User: The target is an exonuclease domain-containing protein from Amphritea, possibly just one domain of it: MNLICLDLEASGLGPHSYPIEVAWKSTAGQSDSFLINPDSVPGWDFWDEYAEELHNLCVSELREKGVTADVACQRLNEQLQGLDVLSDAWEFDSFWLSRLFEATGETMAFRLIGLPALLSPDELLTYKLICKGQWRQHRAMNDVDHIIEAVLRVHSDRDA

The starting design is a minibinder of 63 residues: LTQDEKDELIIDAFKQLVVIVTEMGKTGHPLAPEAFKLQDKLSKIVIRVAVSLHRRRKRRGLQ

In silico complex, binder last:
């Protein structure tokens, strides 16, 4: 099964929140991850301190190591152009991707899909049980690895 | 329902609110500003639910 999975971390959950970390990985072994410098976008200054406990990133690290929003959009479009990309939190990730691409004026060149595009309702229940046994660090690449593992286990049950 | 399952339901419901509010903003719905205020207020509750869920999972045996 060939999968491409994406996950994001964000400054919070409110309407002014924005993505701060992006990661994606394919089952073919290709991957990328990067931080986003919020100073590259005017008005990206919302910061939820409770969210920090989840992702363990701080604004100074984003400023030091993050790419600009323009670079983030360009990398994602170049890497993922024309592909279906899986998210297990489609509602949030689609929102934060729209925040990113609207900020730069670029059009997203790939399609974000949710788990219901790949899994039946019963398989989604099994996926949820597998995830219950996993610990996620809320760092994008680690979460992507866990999503891929869970989807592949559900798919394996299908073949048994 | 376990406490984890109750918290997951709250987070899932909030995800649907984000979809609705985003669509209202994209289409220029006249009540979109009110919807953004609701999202903003609820997000401050929901993030604490997410943190509480995270802490319980960390303690429970994913250690």
């Amino acid at each position: 099964m060939n999968l491409i999975c994406l996950d994001l971390e964000a400054s919070g959950l409110g309407p002014h929140s924005y993505p701060i970390e992006v990661a994606w990985k394919s089952t073919a072994g290709q991957s990328d991850s990067f931080l986003i410098n919020p100073d590259s976008v005017p008005g990206w200054d919302f910061w939820d301190e409770y969210a920090e406990e989840l992702h363990n990133l701080c604004v100074s690290e984003l400023r030091e190591k993050g790419v600009t929003a323009d670079v983030a959009c360009q990398r994602l479009n170049e890497q993922l152009q024309g592909l279906d990309v899986l998210s297990d939190a489609w509602e949030f990730d689609s929102f934060w991707l729209s925040r990113l691409f609207e900020a730069t004026g670029e059009t997203m060149a790939f399609r974000l899909i949710g788990l219901p595009a790949l899994l039946s309702p019963d398989e989604l229940l099994t996926y949820k049980l597998i995830c219950k046994g996993q610990w996620r660090q809320h760092r994008a690449m680690n979460d992507v690895d866990h999503i891929i593992e869970a989807v592949l286990r559900v798919h394996s049950d299908r073949d048994a | 329902l376990t406490q984890d399952e109750k918290d997951e339901l709250i987070i899932d419901a909030f995800k649907q609110l984000v979809v609705i509010v985003t669509e209202m903003g994209k289409t220029g719905h006249p009540l979109a500003p009110e919807a953004f205020k609701l999202q903003d207020k609820l997000s401050k509750i929901v993030i604490r639910v997410a943190v509480s869920l995270h802490r319980r999972r960390k303690r429970r045996g994913l250690q």

Where does it sit?

Advisor: The structures and binding effects described here are all calculated, with nothing measured. The binder's first helix lies against the target's Glu91, Phe92 and Phe95. Its second helix crosses a target loop at Leu13 and Pro15, continues along Asp48 to Leu54, and reaches Trp135.

User: Each step modifies the baseline, the best design so far. What does R57K do, late in the binder's second helix?

Advisor: Predicted affinity is essentially unchanged. Arg57 has no consistent contact with the target, while lysine keeps the positive charge and rests against the target's Trp135. That contact brings no evident benefit, and the starting design remains the baseline.

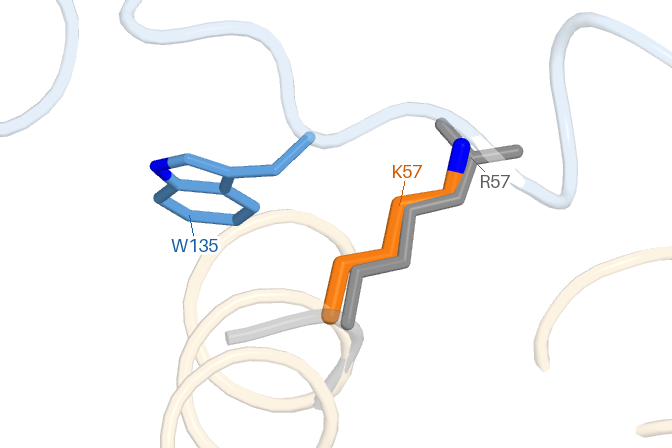
R57K near the target's Trp135, with the old side chain in gray, the new one in orange and target residues in blue. Dashes in these pictures mark polar contacts in a single prediction; the text follows the consensus of the predictions, so the two can differ.

User: And G61A, near the binder's C-terminus?

Advisor: This is predicted to strengthen binding. Gly61 makes no lasting contact, whereas alanine's methyl group meets the target's Trp135. Alanine also suits a helix better than glycine, so either effect could contribute. Ala61 joins the baseline.

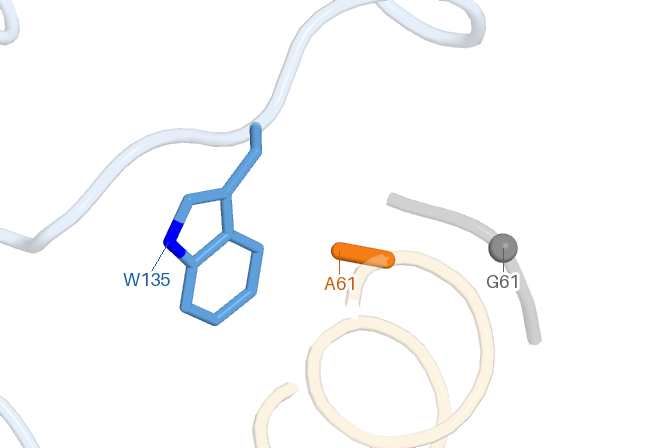
G61A beside the target's Trp135.

User: What about F36D/R48E, both in the second helix?

Advisor: The calculation strongly disfavors the pair and yields no reliable bound structure. In the baseline, Phe36 grazes the target's Pro15 and Arg48 leans on its Tyr50. Losing a ring could hurt, as could adding negative charge near the target's Asp48 and Glu53, but the causes cannot be separated. Neither replacement is kept.

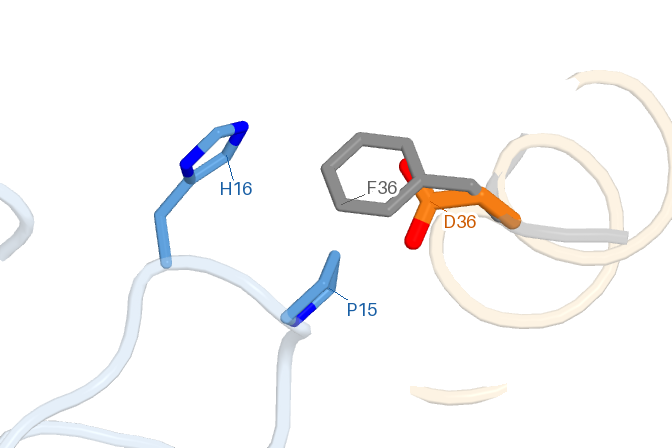
F36D laid onto the baseline's pose, with the target's Pro15 and His16.

User: How does F36Y/S43G fare in the same helix?

Advisor: Predicted affinity rises. Tyr36 sits firmly against the target's Pro15, which Phe36 only brushes, and aromatic rings stack well on proline. Gly43 has less contact with the target's Leu13 than serine does, but the binder's Phe14 now reaches that leucine. The binder's Gln39 also gains a hydrogen bond to the Leu13 backbone and a contact with Gly14. Removing the serine side chain may let the loop settle closer, though neither replacement can be credited alone. Both enter the baseline.

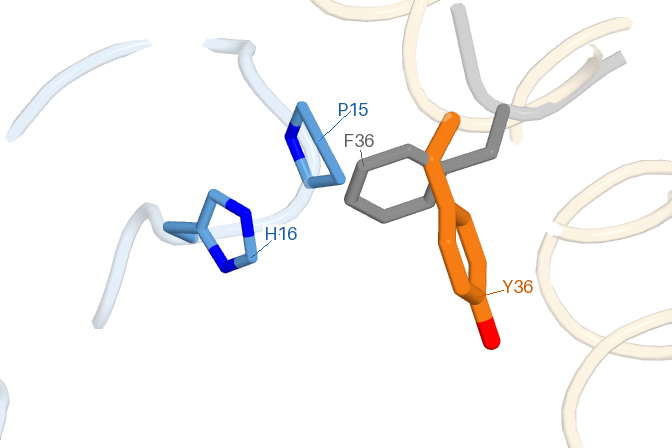
F36Y with the target's Pro15 and His16.

User: What happens with Y36I/Q39R, about a helical turn apart?

Advisor: The modelled interaction gets much weaker. Neither new side chain stays in touch with the target, so the hold on its Leu13, Gly14 and Pro15 from these positions disappears. The binder's Phe14 also leaves Leu13, and its Glu5 loses a salt bridge to the target's Lys132. A branched side chain and a long charged one seem a poor combination for this loop. The baseline stands.

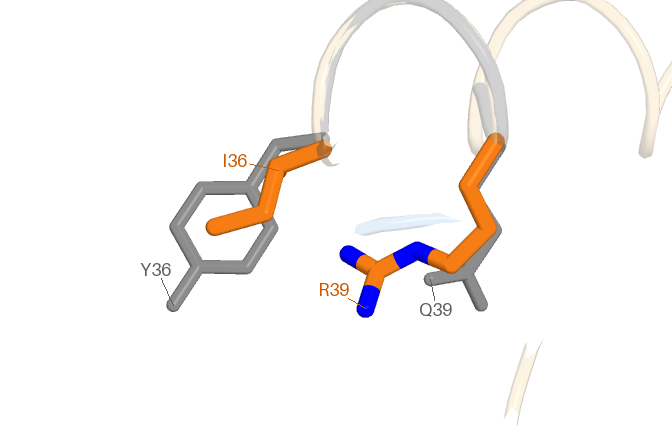
Y36I/Q39R with the old binder laid onto the new pose, where no target residue is close enough to be drawn.

User: And K44W, midway along the second helix?

Advisor: The predicted effect is strongly negative, and the binder's placement becomes uncertain. Lys44 only skims the target's Phe46 and Asp48. A rigid indole may not fit there, or the positive charge may be useful near the aspartate, but both ideas are tentative without a dependable structure. Lys44 stays.

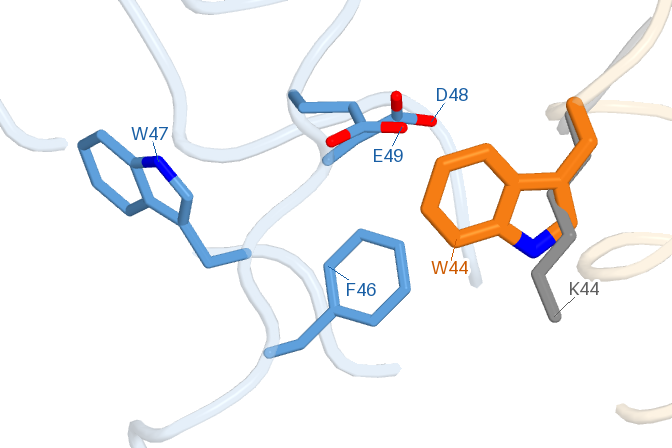
K44W laid onto the baseline's pose, with the target's Phe46, Trp47, Asp48 and Glu49.

User: What does Y36L/Q39N give?

Advisor: Predicted affinity falls sharply. Both new residues still touch the target's Pro15, but asparagine, one carbon shorter than glutamine, loses the contact with Gly14 and the hydrogen bond to the Leu13 backbone. The binder's first helix also appears to shift: Lys15 and Gln16 release the target's Glu91, while Lys26 pairs with its Glu102. Touching the proline is apparently not enough, and the pair is dropped.

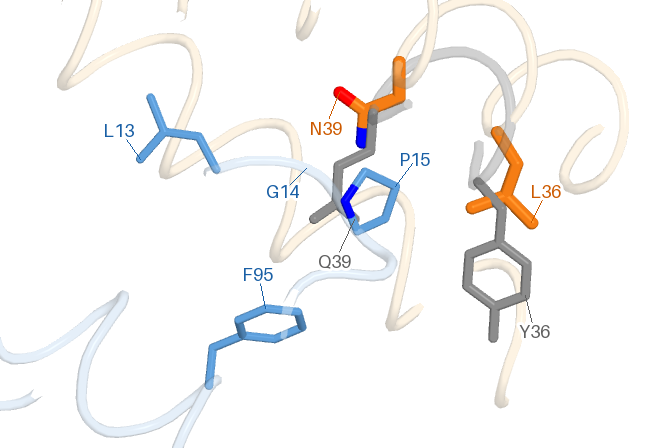
Y36L/Q39N with the target's Leu13, Gly14, Pro15 and Phe95.

User: Farther along the second helix, what about V51A/K58Q?

Advisor: Together they are predicted to weaken binding greatly. Val51 nestles among the target's Tyr50, Glu53 and Leu54, which alanine can hardly reach. Gln58 keeps lysine's contact with the target's Trp135 but lacks its charge. The binder's Gln39 also loses its backbone hydrogen bond. Poorer filling at position 51 is a plausible cause, though it is not tested separately. The baseline keeps Val51 and Lys58.

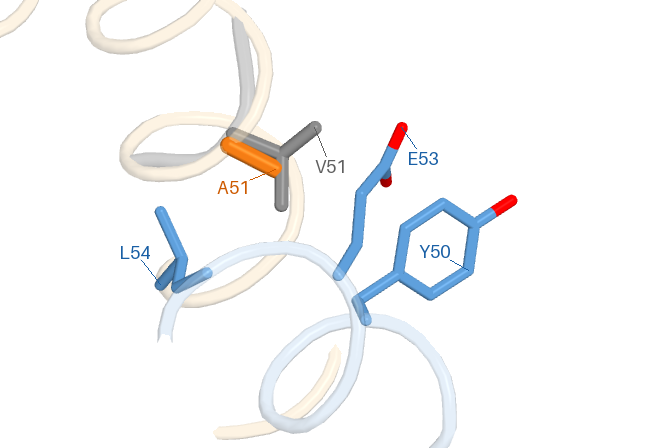
V51A with the target's Tyr50, Glu53 and Leu54.

User: How about Q39F/R57K?

Advisor: This step is favored by the calculation. Phe39 gives up glutamine's hydrogen bond but keeps the contacts with the target's Gly14 and Pro15 and adds Phe95, spanning the loop and a neighboring helix with one nonpolar ring. The binder's Thr22 reaches Phe95 too. Lys57 has no persistent contact, where arginine brushes the target's Trp135. Since R57K alone is neutral in the earlier background, Phe39 probably supplies the gain. Both are carried forward.

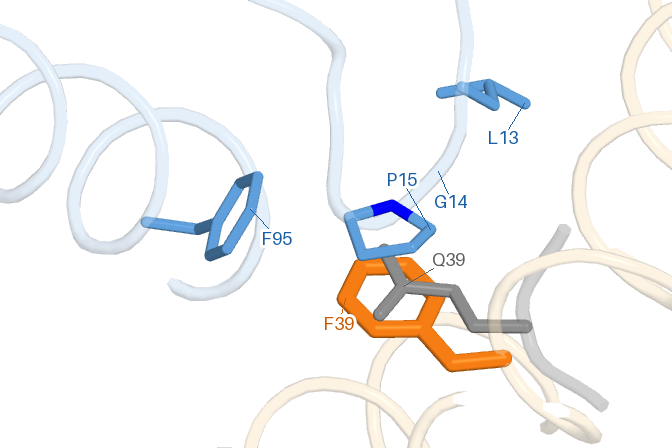
Q39F with the target's Leu13, Gly14, Pro15 and Phe95.

User: What comes of V18I/R48Q, one in each helix?

Advisor: The modelled interaction stays about as strong. Ile18 touches the target's Phe92 and Phe95 just as valine does, and Gln48 takes over arginine's contact with its Tyr50. This suggests that position 18 has room for another carbon and that position 48 can do without a positive charge. The baseline does not change.

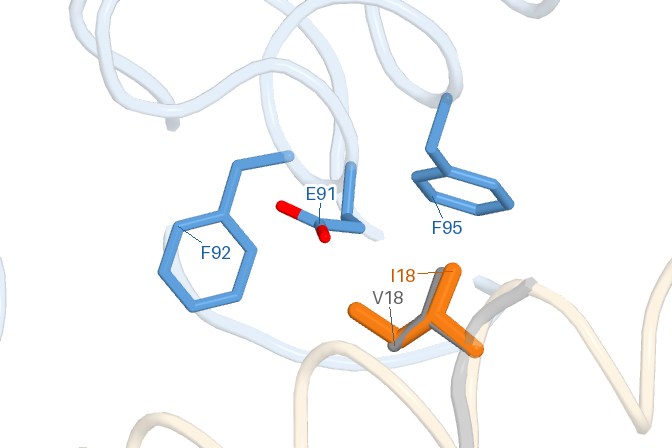
V18I with the target's Glu91, Phe92 and Phe95.

User: And Q16M, in the first helix?

Advisor: The predicted effect is neutral. Gln16 donates a hydrogen bond to the target's Glu91, while methionine cannot and only grazes it. The contact between the binder's Thr22 and the target's Phe95 goes as well. The hydrogen bond seems to be worth little, perhaps because water can satisfy the same groups. Gln16 remains.

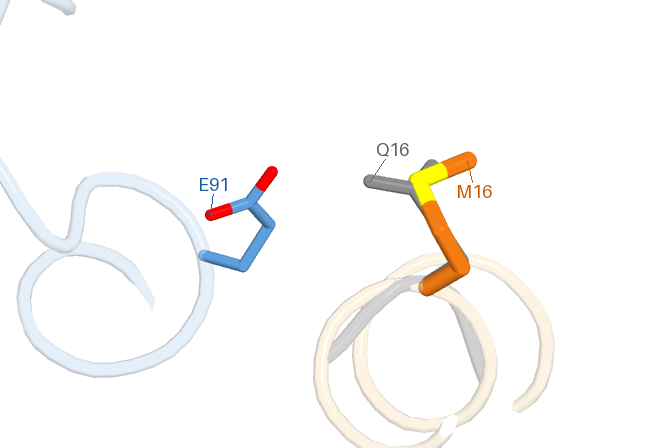
Q16M beside the target's Glu91.

User: What does F39N do by itself?

Advisor: It is predicted to weaken binding severely. Asn39 retains only the target's Pro15, losing Gly14 and Phe95. Elsewhere, the binder's Ile11, Lys15 and Val46 lose the target's Phe92, Glu91 and Leu13, respectively. This single replacement shows how much the model depends on position 39, where a short polar side chain probably cannot span the gap. Phe39 is retained.

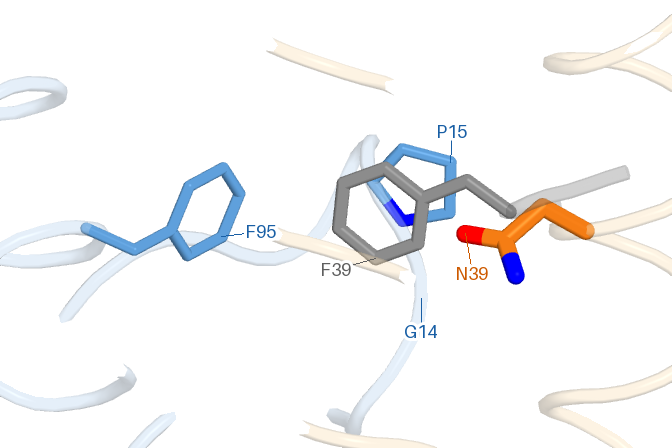
F39N with the target's Gly14, Pro15 and Phe95.

User: What about F39W/G43S?

Advisor: Predicted affinity holds roughly level. Trp39 covers the same target residues as phenylalanine and adds a hydrogen bond to the Leu13 backbone, while Ser43 presses on Leu13 more than glycine does. However, the binder's Ile11, Gln16 and Val46 lose contacts, so gains and losses may cancel. A larger ring is tolerated in this pairing, but the baseline is unchanged.

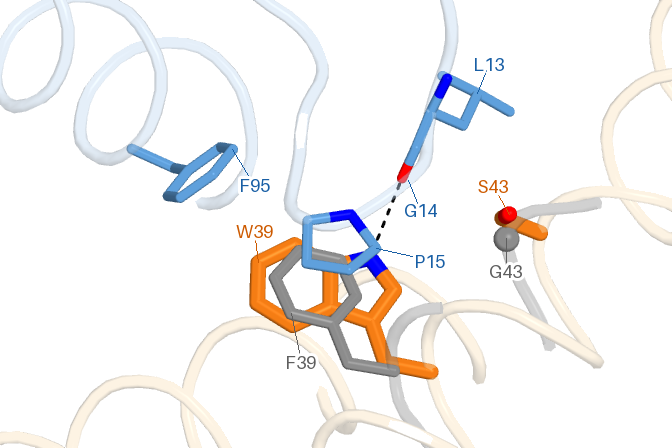
F39W/G43S with the target's Leu13, Gly14, Pro15 and Phe95.

User: And I47W, in the second helix?

Advisor: The calculation has no real preference. Ile47 already lies among the target's Leu13, Asp48, Tyr50 and Ala51. Tryptophan keeps these, adds Gly12, Leu54 and His55, and hydrogen bonds to the Tyr50 backbone, while the binder's Val51 loses Tyr50. The contacts do not explain why so much extra surface brings no gain. Ile47 stays.

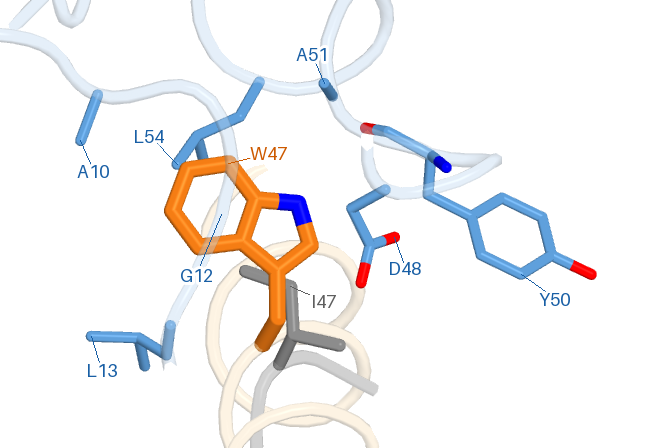
I47W amid the target's Ala10, Gly12, Leu13, Asp48, Tyr50, Ala51 and Leu54.

User: How does F14W turn out, in the first helix?

Advisor: Predicted affinity drops steeply. The binder's Phe14 bridges the target's Leu13 and Phe92. Tryptophan keeps Phe92 but trades the nonpolar contact with Leu13 for a hydrogen bond to its backbone. The binder's Ile11, Phe39 and Val46 each lose a hydrophobic contact as well, suggesting that the larger ring disturbs a close fit. The baseline keeps Phe14.

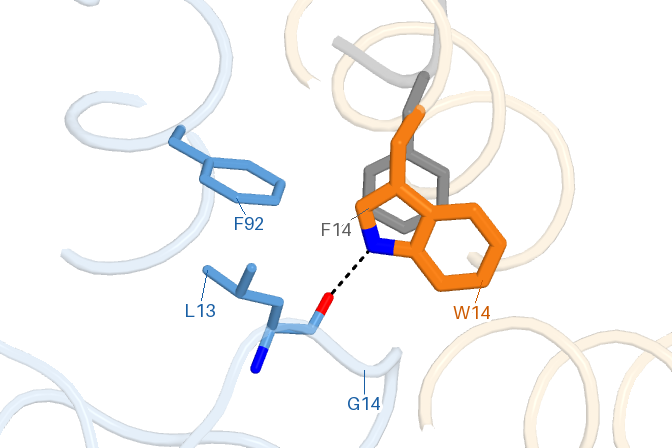
F14W with the target's Leu13, Gly14 and Phe92.

User: What happens with F14Y/F39V?

Advisor: The pair is heavily disfavored by the calculation. Tyr14 touches the target's Leu13 and Gly14 but leaves Phe92, and Val39 reaches only Pro15. Neither position bridges loop and helix any longer. The added hydroxyl, the shorter side chain or both could be responsible, and neither replacement is adopted.

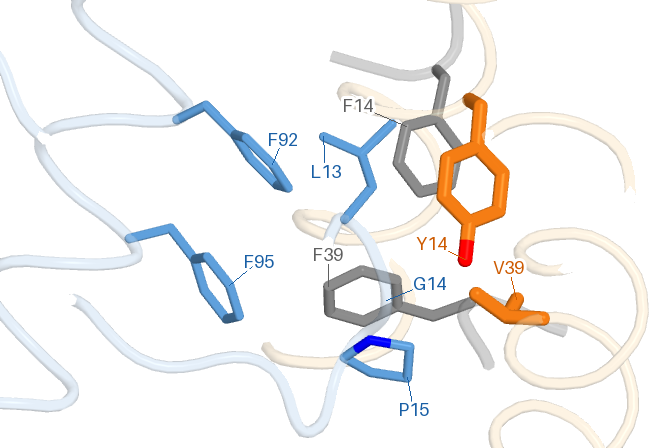
F14Y/F39V with the target's Leu13, Gly14, Pro15, Phe92 and Phe95.

User: And K15L/A50V, one in each helix?

Advisor: The modelled interaction gets weaker. Leu15 meets the target's Glu91 and Phe92 as lysine does, and Val50 makes fuller contact with the target's Leu54 than alanine, but the binder's Ile11 loses Phe92. Removing a positive charge near the target's Asp88 and Glu91 may be costly, or valine may suit the helix less well. The baseline keeps Lys15 and Ala50.

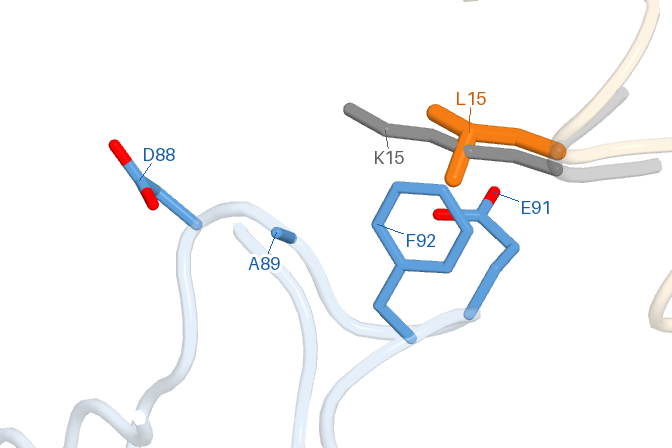
K15L with the target's Asp88, Ala89, Glu91 and Phe92.

User: What about D40N, in the second helix?

Advisor: It is predicted to leave binding about the same. Asparagine is similar in shape to aspartate and rests on the target's Pro15 in the same way, so the negative charge appears unnecessary. Asp40 stays in the baseline.

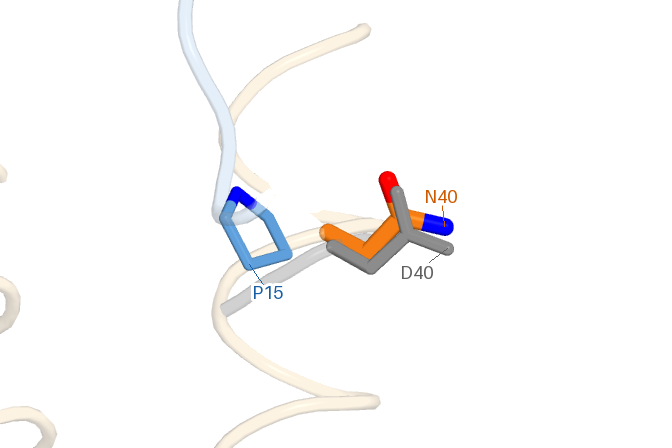
D40N beside the target's Pro15.

User: And F14Y/D40K?

Advisor: The predicted effect is very negative, with no trustworthy bound arrangement to inspect. The replacements alter the binder's Phe14, between the target's Leu13 and Phe92, and its Asp40, against Pro15. The result fits the other losses on changing Phe14, but a long, positive lysine at position 40 could also contribute. The pair is not kept.

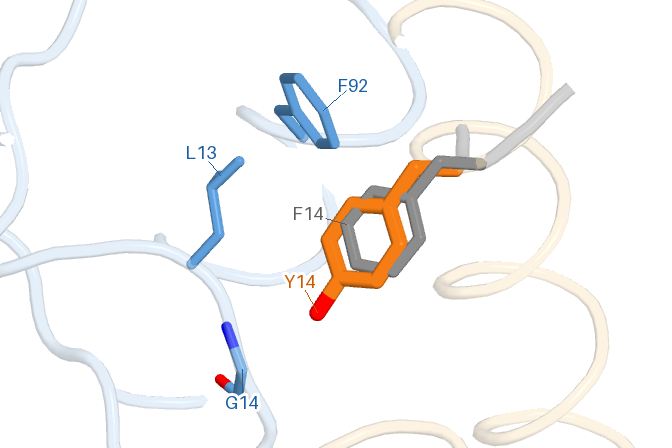
F14Y laid onto the baseline's pose, with the target's Leu13, Gly14 and Phe92.

User: Which design comes out best overall?

Advisor: The one carrying F36Y/Q39F/S43G/R57K/G61A. Its predicted binding is much stronger than the starting design's, and its interface is modelled with confidence.

Its sequence is: LTQDEKDELIIDAFKQLVVIVTEMGKTGHPLAPEAYKLFDKLGKIVIRVAVSLHRRKKRRALQ

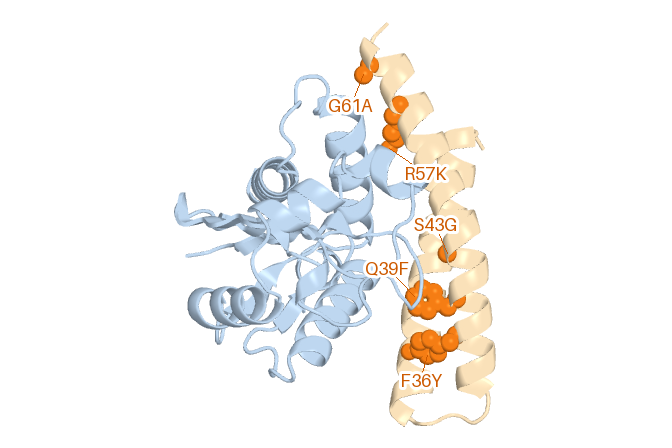
The whole final complex, with the target in pale blue, the binder in pale orange and side chains that differ from the start as orange spheres.

User: So what does this target want from a binder?

Advisor: The predictions favor aromatic rings over the target's Leu13 to Pro15 loop and its nearby Phe92 and Phe95. On the binder, that means phenylalanine at 14 and a large ring at 39, each bridging loop and helix, with tyrosine at 36 against Pro15. Glycine at 43 is favored together with that tyrosine.

Hydrophobic side chains at binder positions 18, 47 and 51 carry more of the modelled interface, and 18 and 47 accept larger ones. Lys15 and Arg55 supply positive charge by the target's Glu91 and Glu53, though Arg55 is never varied. Alanine is favored over glycine at 61, although its Trp135 contact does not persist in the final model. Positions 16, 40, 48 and 57 tolerate the mild replacements tried.

The predictions argue against tryptophan at 14 or 44 and asparagine at 39. From paired replacements, and so less certainly, they also disfavor tyrosine at 14, nonaromatic residues at 36, valine or arginine at 39, and alanine at 51. An extra hydrogen bond or a larger contact surface does not reliably raise predicted affinity, so the priority is preserving the close nonpolar fit around the target's loop.